A binder that covers exposed hydrocarbon on a protein surface must also accommodate the polar groups around it, which give up their water when the two molecules meet. The site considered here, on the beta-glucoside bgl operon antiterminator from Enterobacterales, poses both demands. Its helices present aliphatic and aromatic side chains, bordered by histidine, arginine and loops carrying acidic residues. The binder is a 63-residue miniprotein. All structures and binding effects described here come from computational prediction, and none has been measured.

The target sequence is: MAQTMQSVKMLKDIFNLVQYHFKQQIDTDSINYSRFLVHMQFFLQRLQEGELDGARDSFLLVQVIKAYPDAYRCALLIRDYVKAQLDITLGGNELLWLTVHLVRIAGLDA

The starting binder sequence is: MTLRELFRPNVVEVVREIRARDGTVTVESVIEALRPYEPTREELYPEYSDFRRVVEEVIREQS

The predicted pose of the binder on its target:
């Protein structure tokens, strides 16, 4: 119960962060919002269950940062938020995953 | 460049590394080496058969 209520608050805060960063109003009745909500709920659950890979270097992360630096900057904002809220330090694989999702919610992937 | 297009070179690099290390490469060895990327892989290729096909194609192309 307490974990679920914290997760709802965090999802709202992360969604607002993303909306402000990309200067987009995302329709909360949209498929994009529904996918974001489900994926972020799963992500927060994995973090709280200790399912961090912790990998630091990634050829893929480097390529994604080069291709989508604005989405990566948003991923760093989420990293800082998660550190503040949960005292969990996201690693390269978590940043990679976040950046991929941000690319998709911002409509940047062809 | 799409996210899938960015992911494929990562598979290529893993195949090359395994072949250099072991002399041979199998689909299973590549999948195991890609395990640290599994959450991202699941996002890019929700259908596991599509992911396996990419691995098979890369192995074939690198032989």
């Amino acid at each position: 119960m307490a974990q679920t209520m914290q997760s709802v608050k965090m999802l709202k805060d992360i969604f607002n962060l993303v909306q402000y960063h990309f200067k987009q109003q995302i329709d909360t009745d949209s498929i994009n919002y529904s996918r974001f909500l489900v994926h972020m709920q799963f992500f927060l659950q994995r973090l709280q269950e200790g399912e961090l890979d912790g990998a630091r270097d990634s050829f893929l992360l480097v390529q994604v940062i080069k291709a989508y630096p604005d989405a990566y900057r948003c991923a760093l904002l989420i990293r800082d938020y998660v550190k503040a809220q949960l005292d969990i330090t996201l690693g390269g694989n978590e940043l990679l995953w976040l950046t991929v999702h941000l690319v998709r919610i911002a409509g940047l992937d062809a | 460049m799409t996210l899938r297009e960015l992911f494929r070179p990562n598979v290529v690099e893993v195949v090359r590394e395994i072949r250099a290390r072991d002399g041979t490469v199998t689909v299973e060895s590549v999948i195991e080496a890609l395990r640290p990327y599994e959450p991202t892989r699941e996002e890019l290729y929700p259908e596991y058969s599509d992911f396996r096909r990419v691995v098979e194609e890369v192995i074939r192309e690198q032989s």

At the outset, the binder's first helix lays Leu3, Leu6 and Phe7 across a surface formed by target Leu60, Val64, Tyr68, Val100 and Val103, while binder Pro9, Asn10 and Glu13 meet target Phe59. A second stretch of the binder, from Pro36 to Glu43, reaches target Asn93, Leu96, His101 and Arg104. Each design makes one edit to the working design, the best so far, and is compared with it.

The first edit is P46D, and predicted affinity is lower. Binder Pro46 lies in a loop and makes no persistent contact with the target. Proline restricts the backbone, so aspartate may loosen the segment that follows the third helix. The variant cannot be placed on the target reliably, which leaves that explanation tentative.

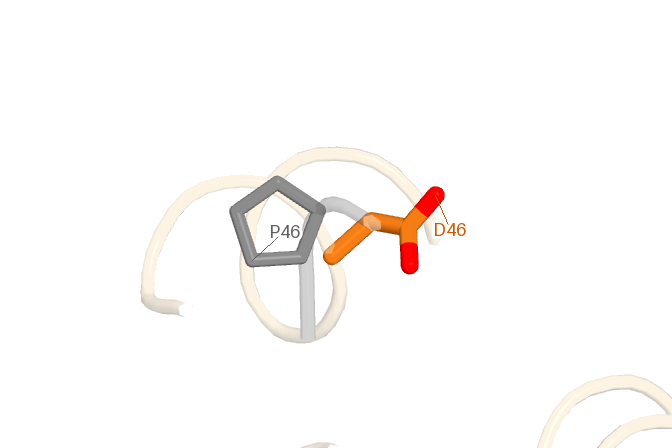
The P46D edit, with the old side chain gray and the new one orange; target residues, blue in these close-ups, are too distant to be drawn here. Dashes in these pictures mark polar contacts in a single prediction; some don't hold up in repeat predictions, and the text doesn't count them.

With E47D, predicted affinity is essentially unchanged. This neighboring loop residue of the binder keeps its negative charge and loses a methylene group. Neither acid engages the target consistently, so the shorter reach appears to cost nothing. The starting sequence remains the working design.

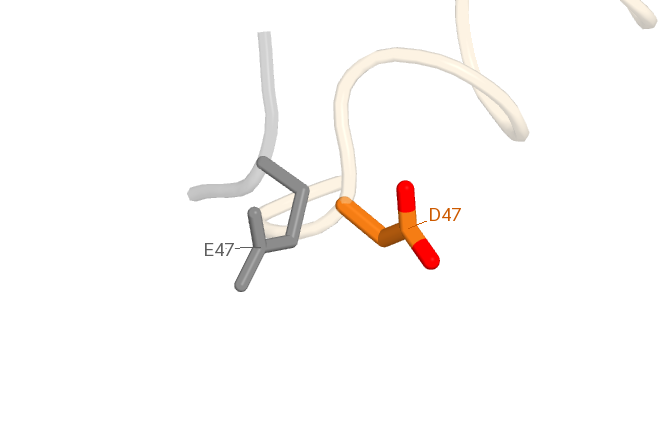
The E47D edit, with no target residue near enough to show.

L44E is expected to give a weaker binder. Leu44, in the binder's third helix, only grazes target Val100 and Arg104. Glutamate might in principle pair with the arginine, but it also brings a strongly hydrated group up to the valine. Loss of nonpolar character is a plausible cause, although the variant's binding geometry is uncertain.

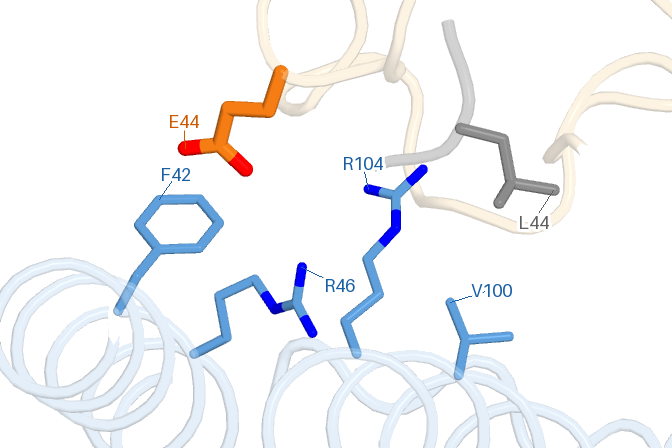
L44E laid onto the earlier pose, with target Phe42, Arg46, Val100 and Arg104.

The edit S63Q leaves predicted affinity about where it was. At the binder's C-terminus, neither serine nor glutamine has a lasting partner on the target. Elsewhere, binder Glu43 picks up a contact with target Val100, but this brings no evident benefit and the edit is not kept.

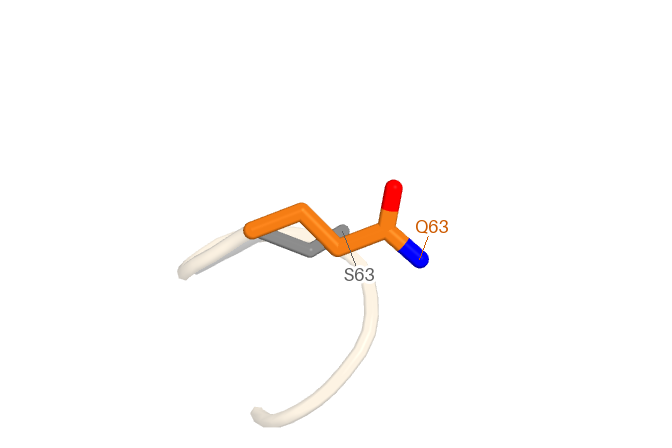
The S63Q edit, with no target residue within drawing distance.

For E38F, predicted affinity is lower. Glu38 sits at the start of the binder's third helix without a regular target contact, and no dependable arrangement emerges for the phenylalanine variant. The contacts therefore do not explain the loss. An aromatic ring repays its exposure only if it finds a surface to lie against, and there is no firm sign that this one does.

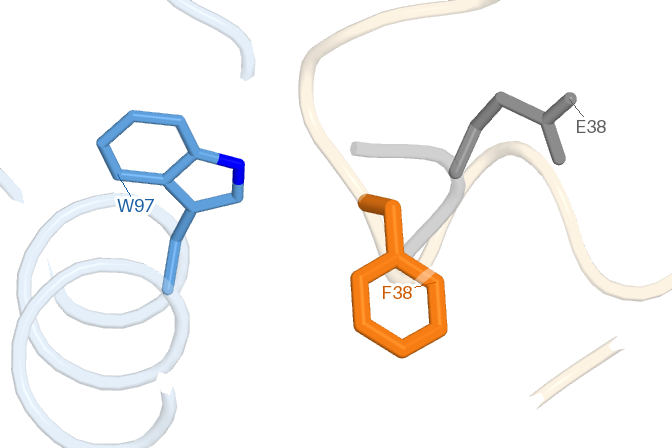
The E38F edit beside target Trp97.

F7N is expected to make a much weaker binder. Phe7, in the binder's first helix, rests against target Leu60, a pairing that shields both side chains from water. Asparagine is smaller and polar, and presumably cannot provide the same cover. Where this variant would sit on the target is unresolved.

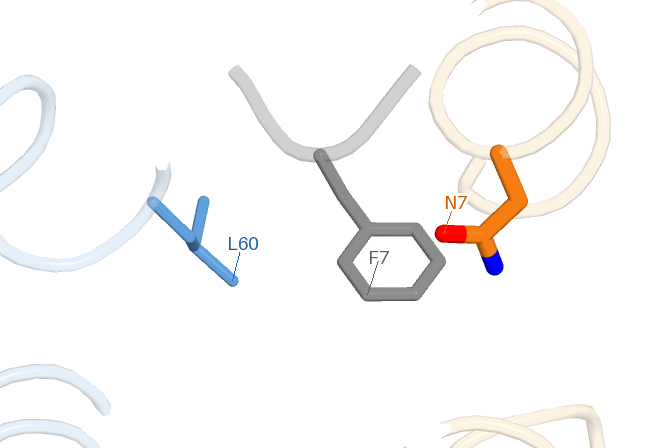
F7N overlaid on the earlier pose, next to target Leu60.

Predicted affinity is lower after R35H. The binder's Arg35, in its second helix, has no sustained contact with the target, and the histidine variant yields no trustworthy model of the complex. Arginine favors helices more than histidine does, so an effect on the binder's own structure is possible, but the contacts offer no explanation.

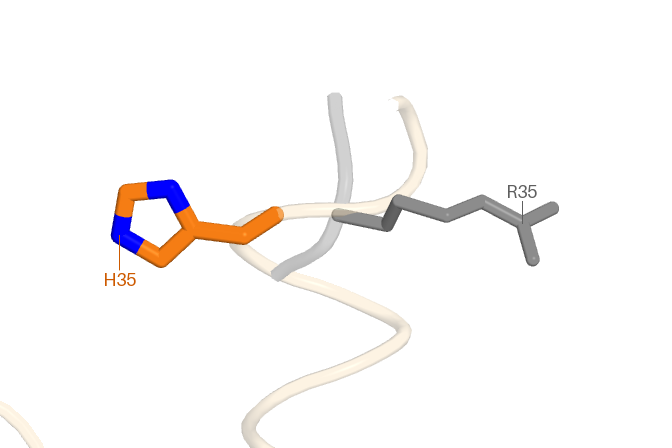
R35H placed on the earlier pose, with no target residue close enough to appear.

The Y37E design is expected to be a weaker binder. From a binder loop, Tyr37 hydrogen-bonds to target Ser58 and lies against that residue, Leu60 and Leu96. Glutamate could still accept a hydrogen bond, but it offers the leucines a charge in place of a broad ring. That mismatch is a likely cause, though the variant's placement is doubtful.

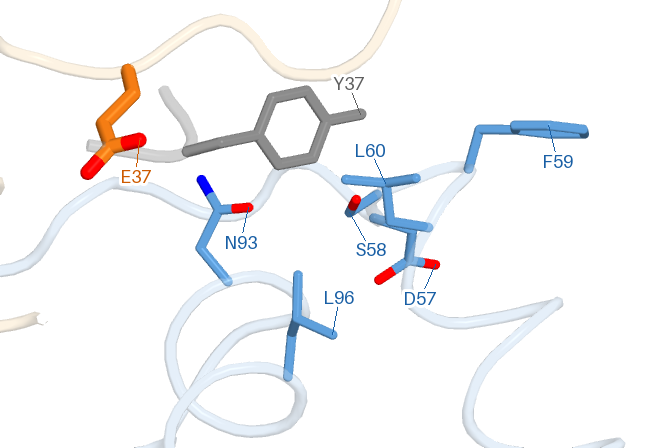
The Y37E edit among target residues including Ser58, Leu60 and Leu96.

With L6F, predicted affinity is lower. Leu6 of the binder's first helix fits against target Gln63, Val64 and Tyr68. Phenylalanine is hydrophobic too, but its larger, flat ring may not suit a space occupied by a branched chain. Without a secure model of the variant complex, poor fit remains an inference.

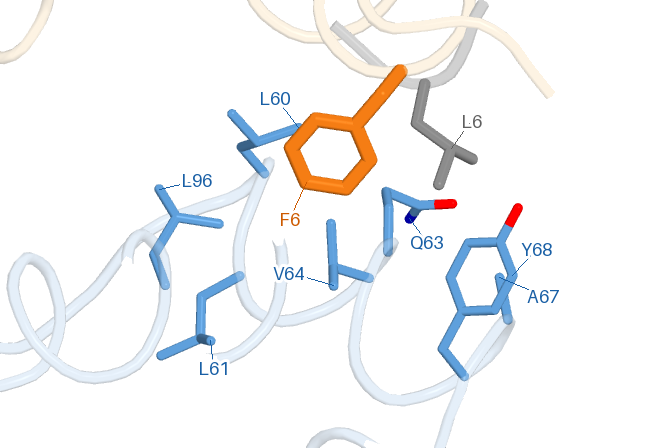
L6F superimposed on the earlier pose, with target residues including Gln63, Val64 and Tyr68.

T40F is expected to yield a weaker binder. Thr40, in the binder's third helix, sits against target Leu96. A phenyl ring might seem a good partner for leucine, yet it needs far more room than threonine. Crowding is a reasonable guess, since the prediction does not settle on a position for the variant. The starting sequence is still the working design.

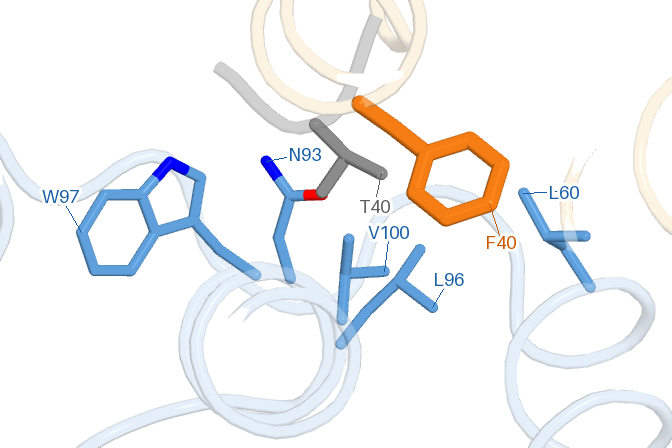
The T40F edit with target Leu60, Asn93, Leu96, Trp97 and Val100.

For P9A, predicted affinity is much higher. Binder Pro9 leans on target Phe59, whereas alanine only brushes it, and binder Leu3 gains a contact with target Arg104. The benefit is thus unlikely to come from position 9's own contact. Proline lacks the amide hydrogen needed for helical hydrogen bonding, so alanine probably lets the first helix adopt a more regular shape and present its other side chains better. This becomes the working design.

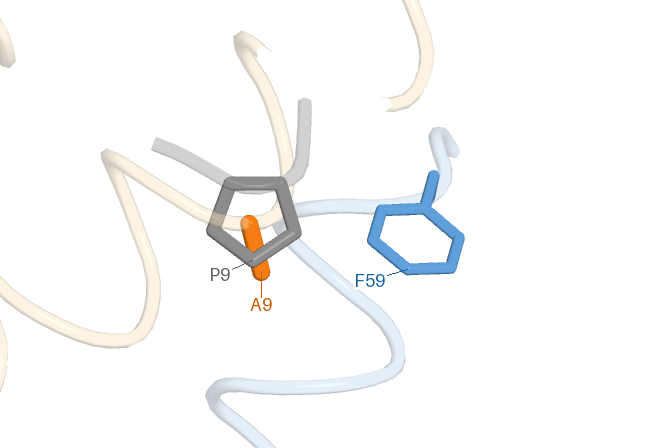
The P9A edit next to target Phe59.

When F7N is made with Ala9 in place, the design is again expected to be a much weaker binder. This time the variant's contacts can be read. Asn7 scarcely reaches target Leu60, against which phenylalanine rests, and binder Leu3 loses its contact with target Arg104. The ring appears both to cover the leucine and to help seat the helix.

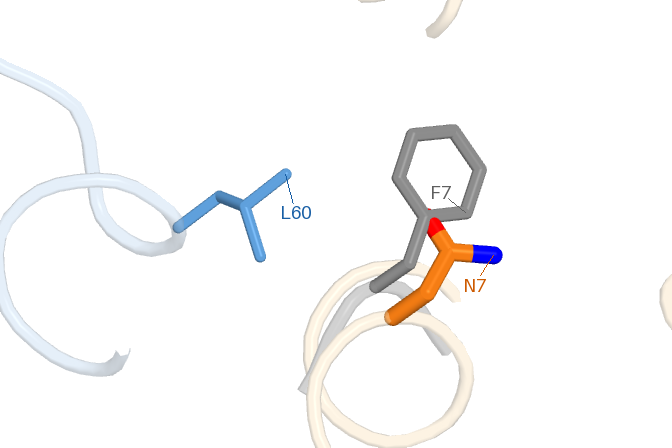
The F7N edit in the Ala9 design, beside target Leu60.

Repeating T40F on the new working design gives much lower predicted affinity. Binder Thr40 now touches both Leu96 and Val100 of the target, but Phe40 holds no consistent contact, and binder Phe7 also loses target Leu60. The larger residue seems to push the surfaces out of register, disturbing even the first helix.

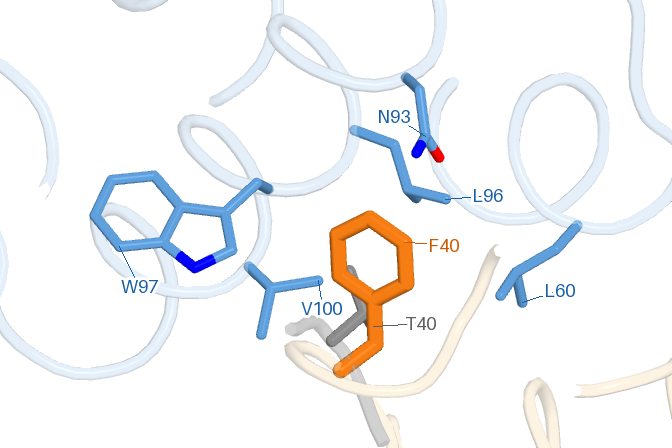
The T40F edit in the Ala9 design, with target residues including Leu96, Trp97 and Val100.

E13R is expected to produce a stronger binder. Both side chains lie against target Phe59 from the binder's first helix, while the salt bridge between binder Glu43 and target Arg35 disappears. These contacts do not by themselves account for the gain. Arginine's flat, positive guanidinium group is generally a better partner for an aromatic face than a carboxylate is, which may be the reason. The working design now carries P9A and E13R.

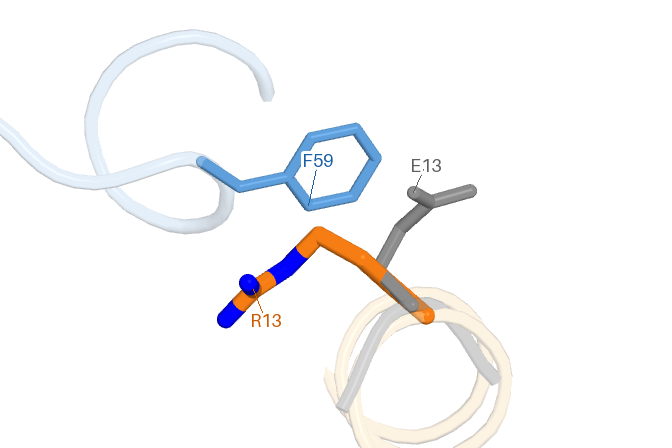
The E13R edit alongside target Phe59.

With P36Y, predicted affinity hardly moves. Pro36, in a binder loop, hydrogen-bonds through its backbone to target Asn93. Tyrosine preserves that bond, lies against target Asp53, Asp57 and Asn93, and adds hydrogen bonds to the backbone of target Gly54 and Arg56. Such polar contacts at an exposed edge may merely replace bonds to water. The working design keeps its proline.

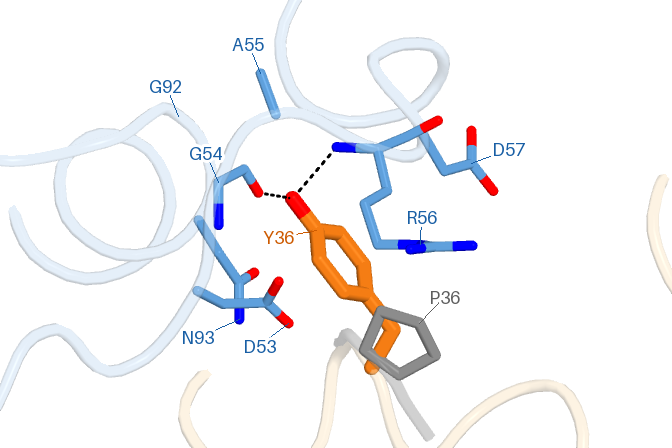
The P36Y edit with target residues including Asp53, Gly54, Arg56, Asp57 and Asn93.

Predicted affinity is much lower for L44N. In the working design, binder Leu44 rests on target Val100. Asparagine gives up that contact and retains only a glancing one with target Arg104. Since both a charged and a neutral polar replacement fare poorly, the position appears to need hydrocarbon facing the valine.

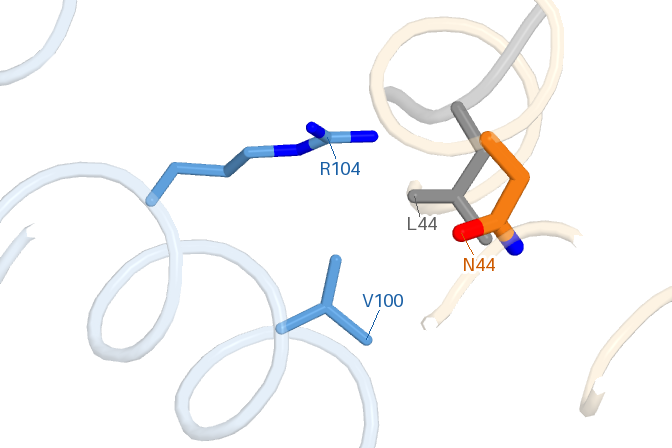
The L44N edit with target Val100 and Arg104.

The T40R design is expected to be a much weaker binder. Where binder Thr40 nestles against target Leu96 and Val100, arginine instead forms salt bridges with target Glu51 and Asp53 and lies along Trp97 and Arg46, close to the latter's like charge. Its neighbors shift as well. Binder Pro39 moves from target Trp97 to Asp53, and binder Leu44 meets Trp97. Binder Glu43 pairs with target Arg46 but loses its hydrogen bond to His101 and its packing against Arg104. As with phenylalanine, a large side chain seems to displace the original fit, and the new ion pairs do not compensate.

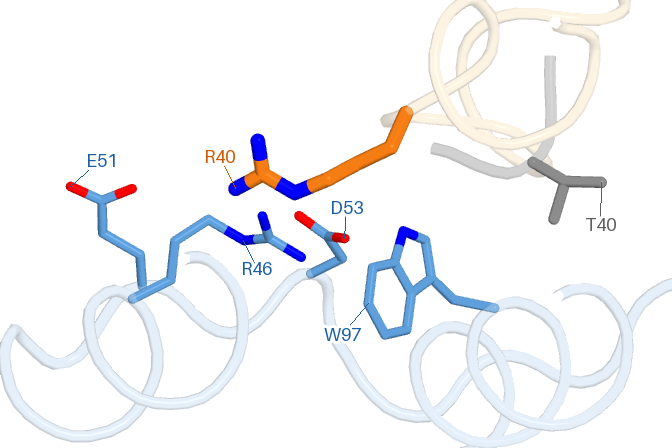
T40R with the old binder laid onto the new pose, showing target Arg46, Glu51, Asp53 and Trp97.

M1P makes no appreciable difference to predicted affinity. The binder's first residue hydrogen-bonds to target Tyr68 through its backbone, and proline does so just as methionine does. The side chain apparently matters little to this contact, and methionine is retained.

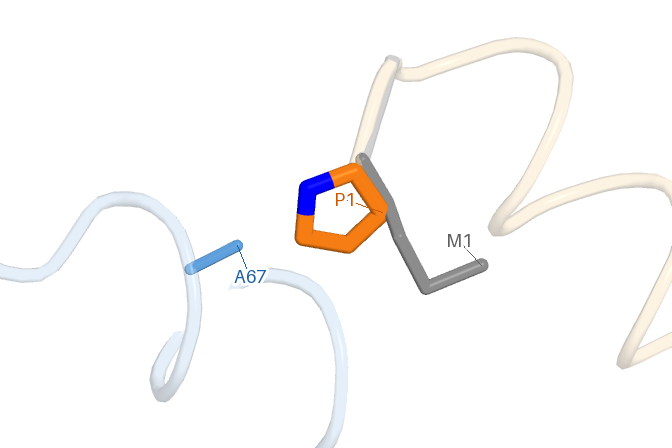
The M1P edit near target Ala67.

With L6Q, the design is expected to be a much weaker binder. Of the target residues around binder Leu6, glutamine keeps Val64 but loses Gln63 and Tyr68, and the backbone hydrogen bond from binder Met1 to Tyr68 goes too. Taken with the phenylalanine result, this suggests that the position depends on both leucine's nonpolar character and its shape.

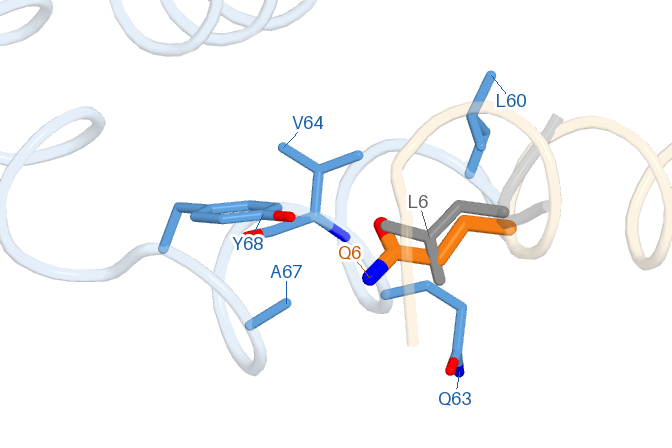
The L6Q edit with target Leu60, Gln63, Val64, Ala67 and Tyr68.

The best design overall carries P9A and E13R. Its predicted affinity is much higher than that of the starting binder, and its interface is modelled with confidence.

The final sequence is: MTLRELFRANVVRVVREIRARDGTVTVESVIEALRPYEPTREELYPEYSDFRRVVEEVIREQS

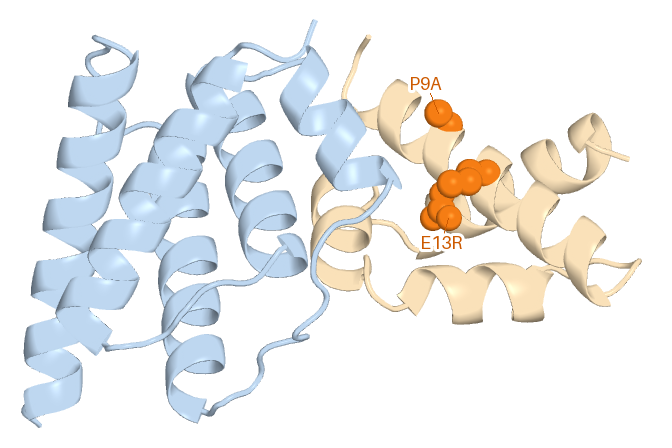
The final complex, with the target pale blue, the binder pale orange and the side chains changed by P9A and E13R as orange spheres.

For this target, the predictions favor closely fitted nonpolar contacts supplied by two parts of the binder. On the first helix, they favor leucine at position 6 against target Val64 and Tyr68, and the aromatic ring of Phe7 against target Leu60. Alanine is preferred to proline at position 9, probably for the sake of the helix, and arginine to glutamate at position 13, beside target Phe59. In the second region, they favor the ring of Tyr37 over target Leu60 and Leu96, a compact residue such as Thr40 against target Leu96 and Val100, and nonpolar Leu44 on that same valine.

Binder Leu3, spanning target Tyr68, Val100, Val103 and Arg104, is also prominent in the model. So is binder Glu43, which hydrogen-bonds to target His39, Trp97 and His101 and forms a salt bridge with Arg104. Neither is edited, so their importance is inferred from contacts alone.

The predictions disfavor polar replacements at binder positions 6, 7, 37 and 44, and added bulk at 6 and 40. They also favor leaving binder Arg35, Glu38 and Pro46 alone, although these show no persistent target contact. The edits tried at positions 1, 36, 47 and 63 are tolerated without gain. Extra hydrogen bonds or salt bridges at the rim bring no predicted advantage here, and are best avoided when they come at the expense of the central fit.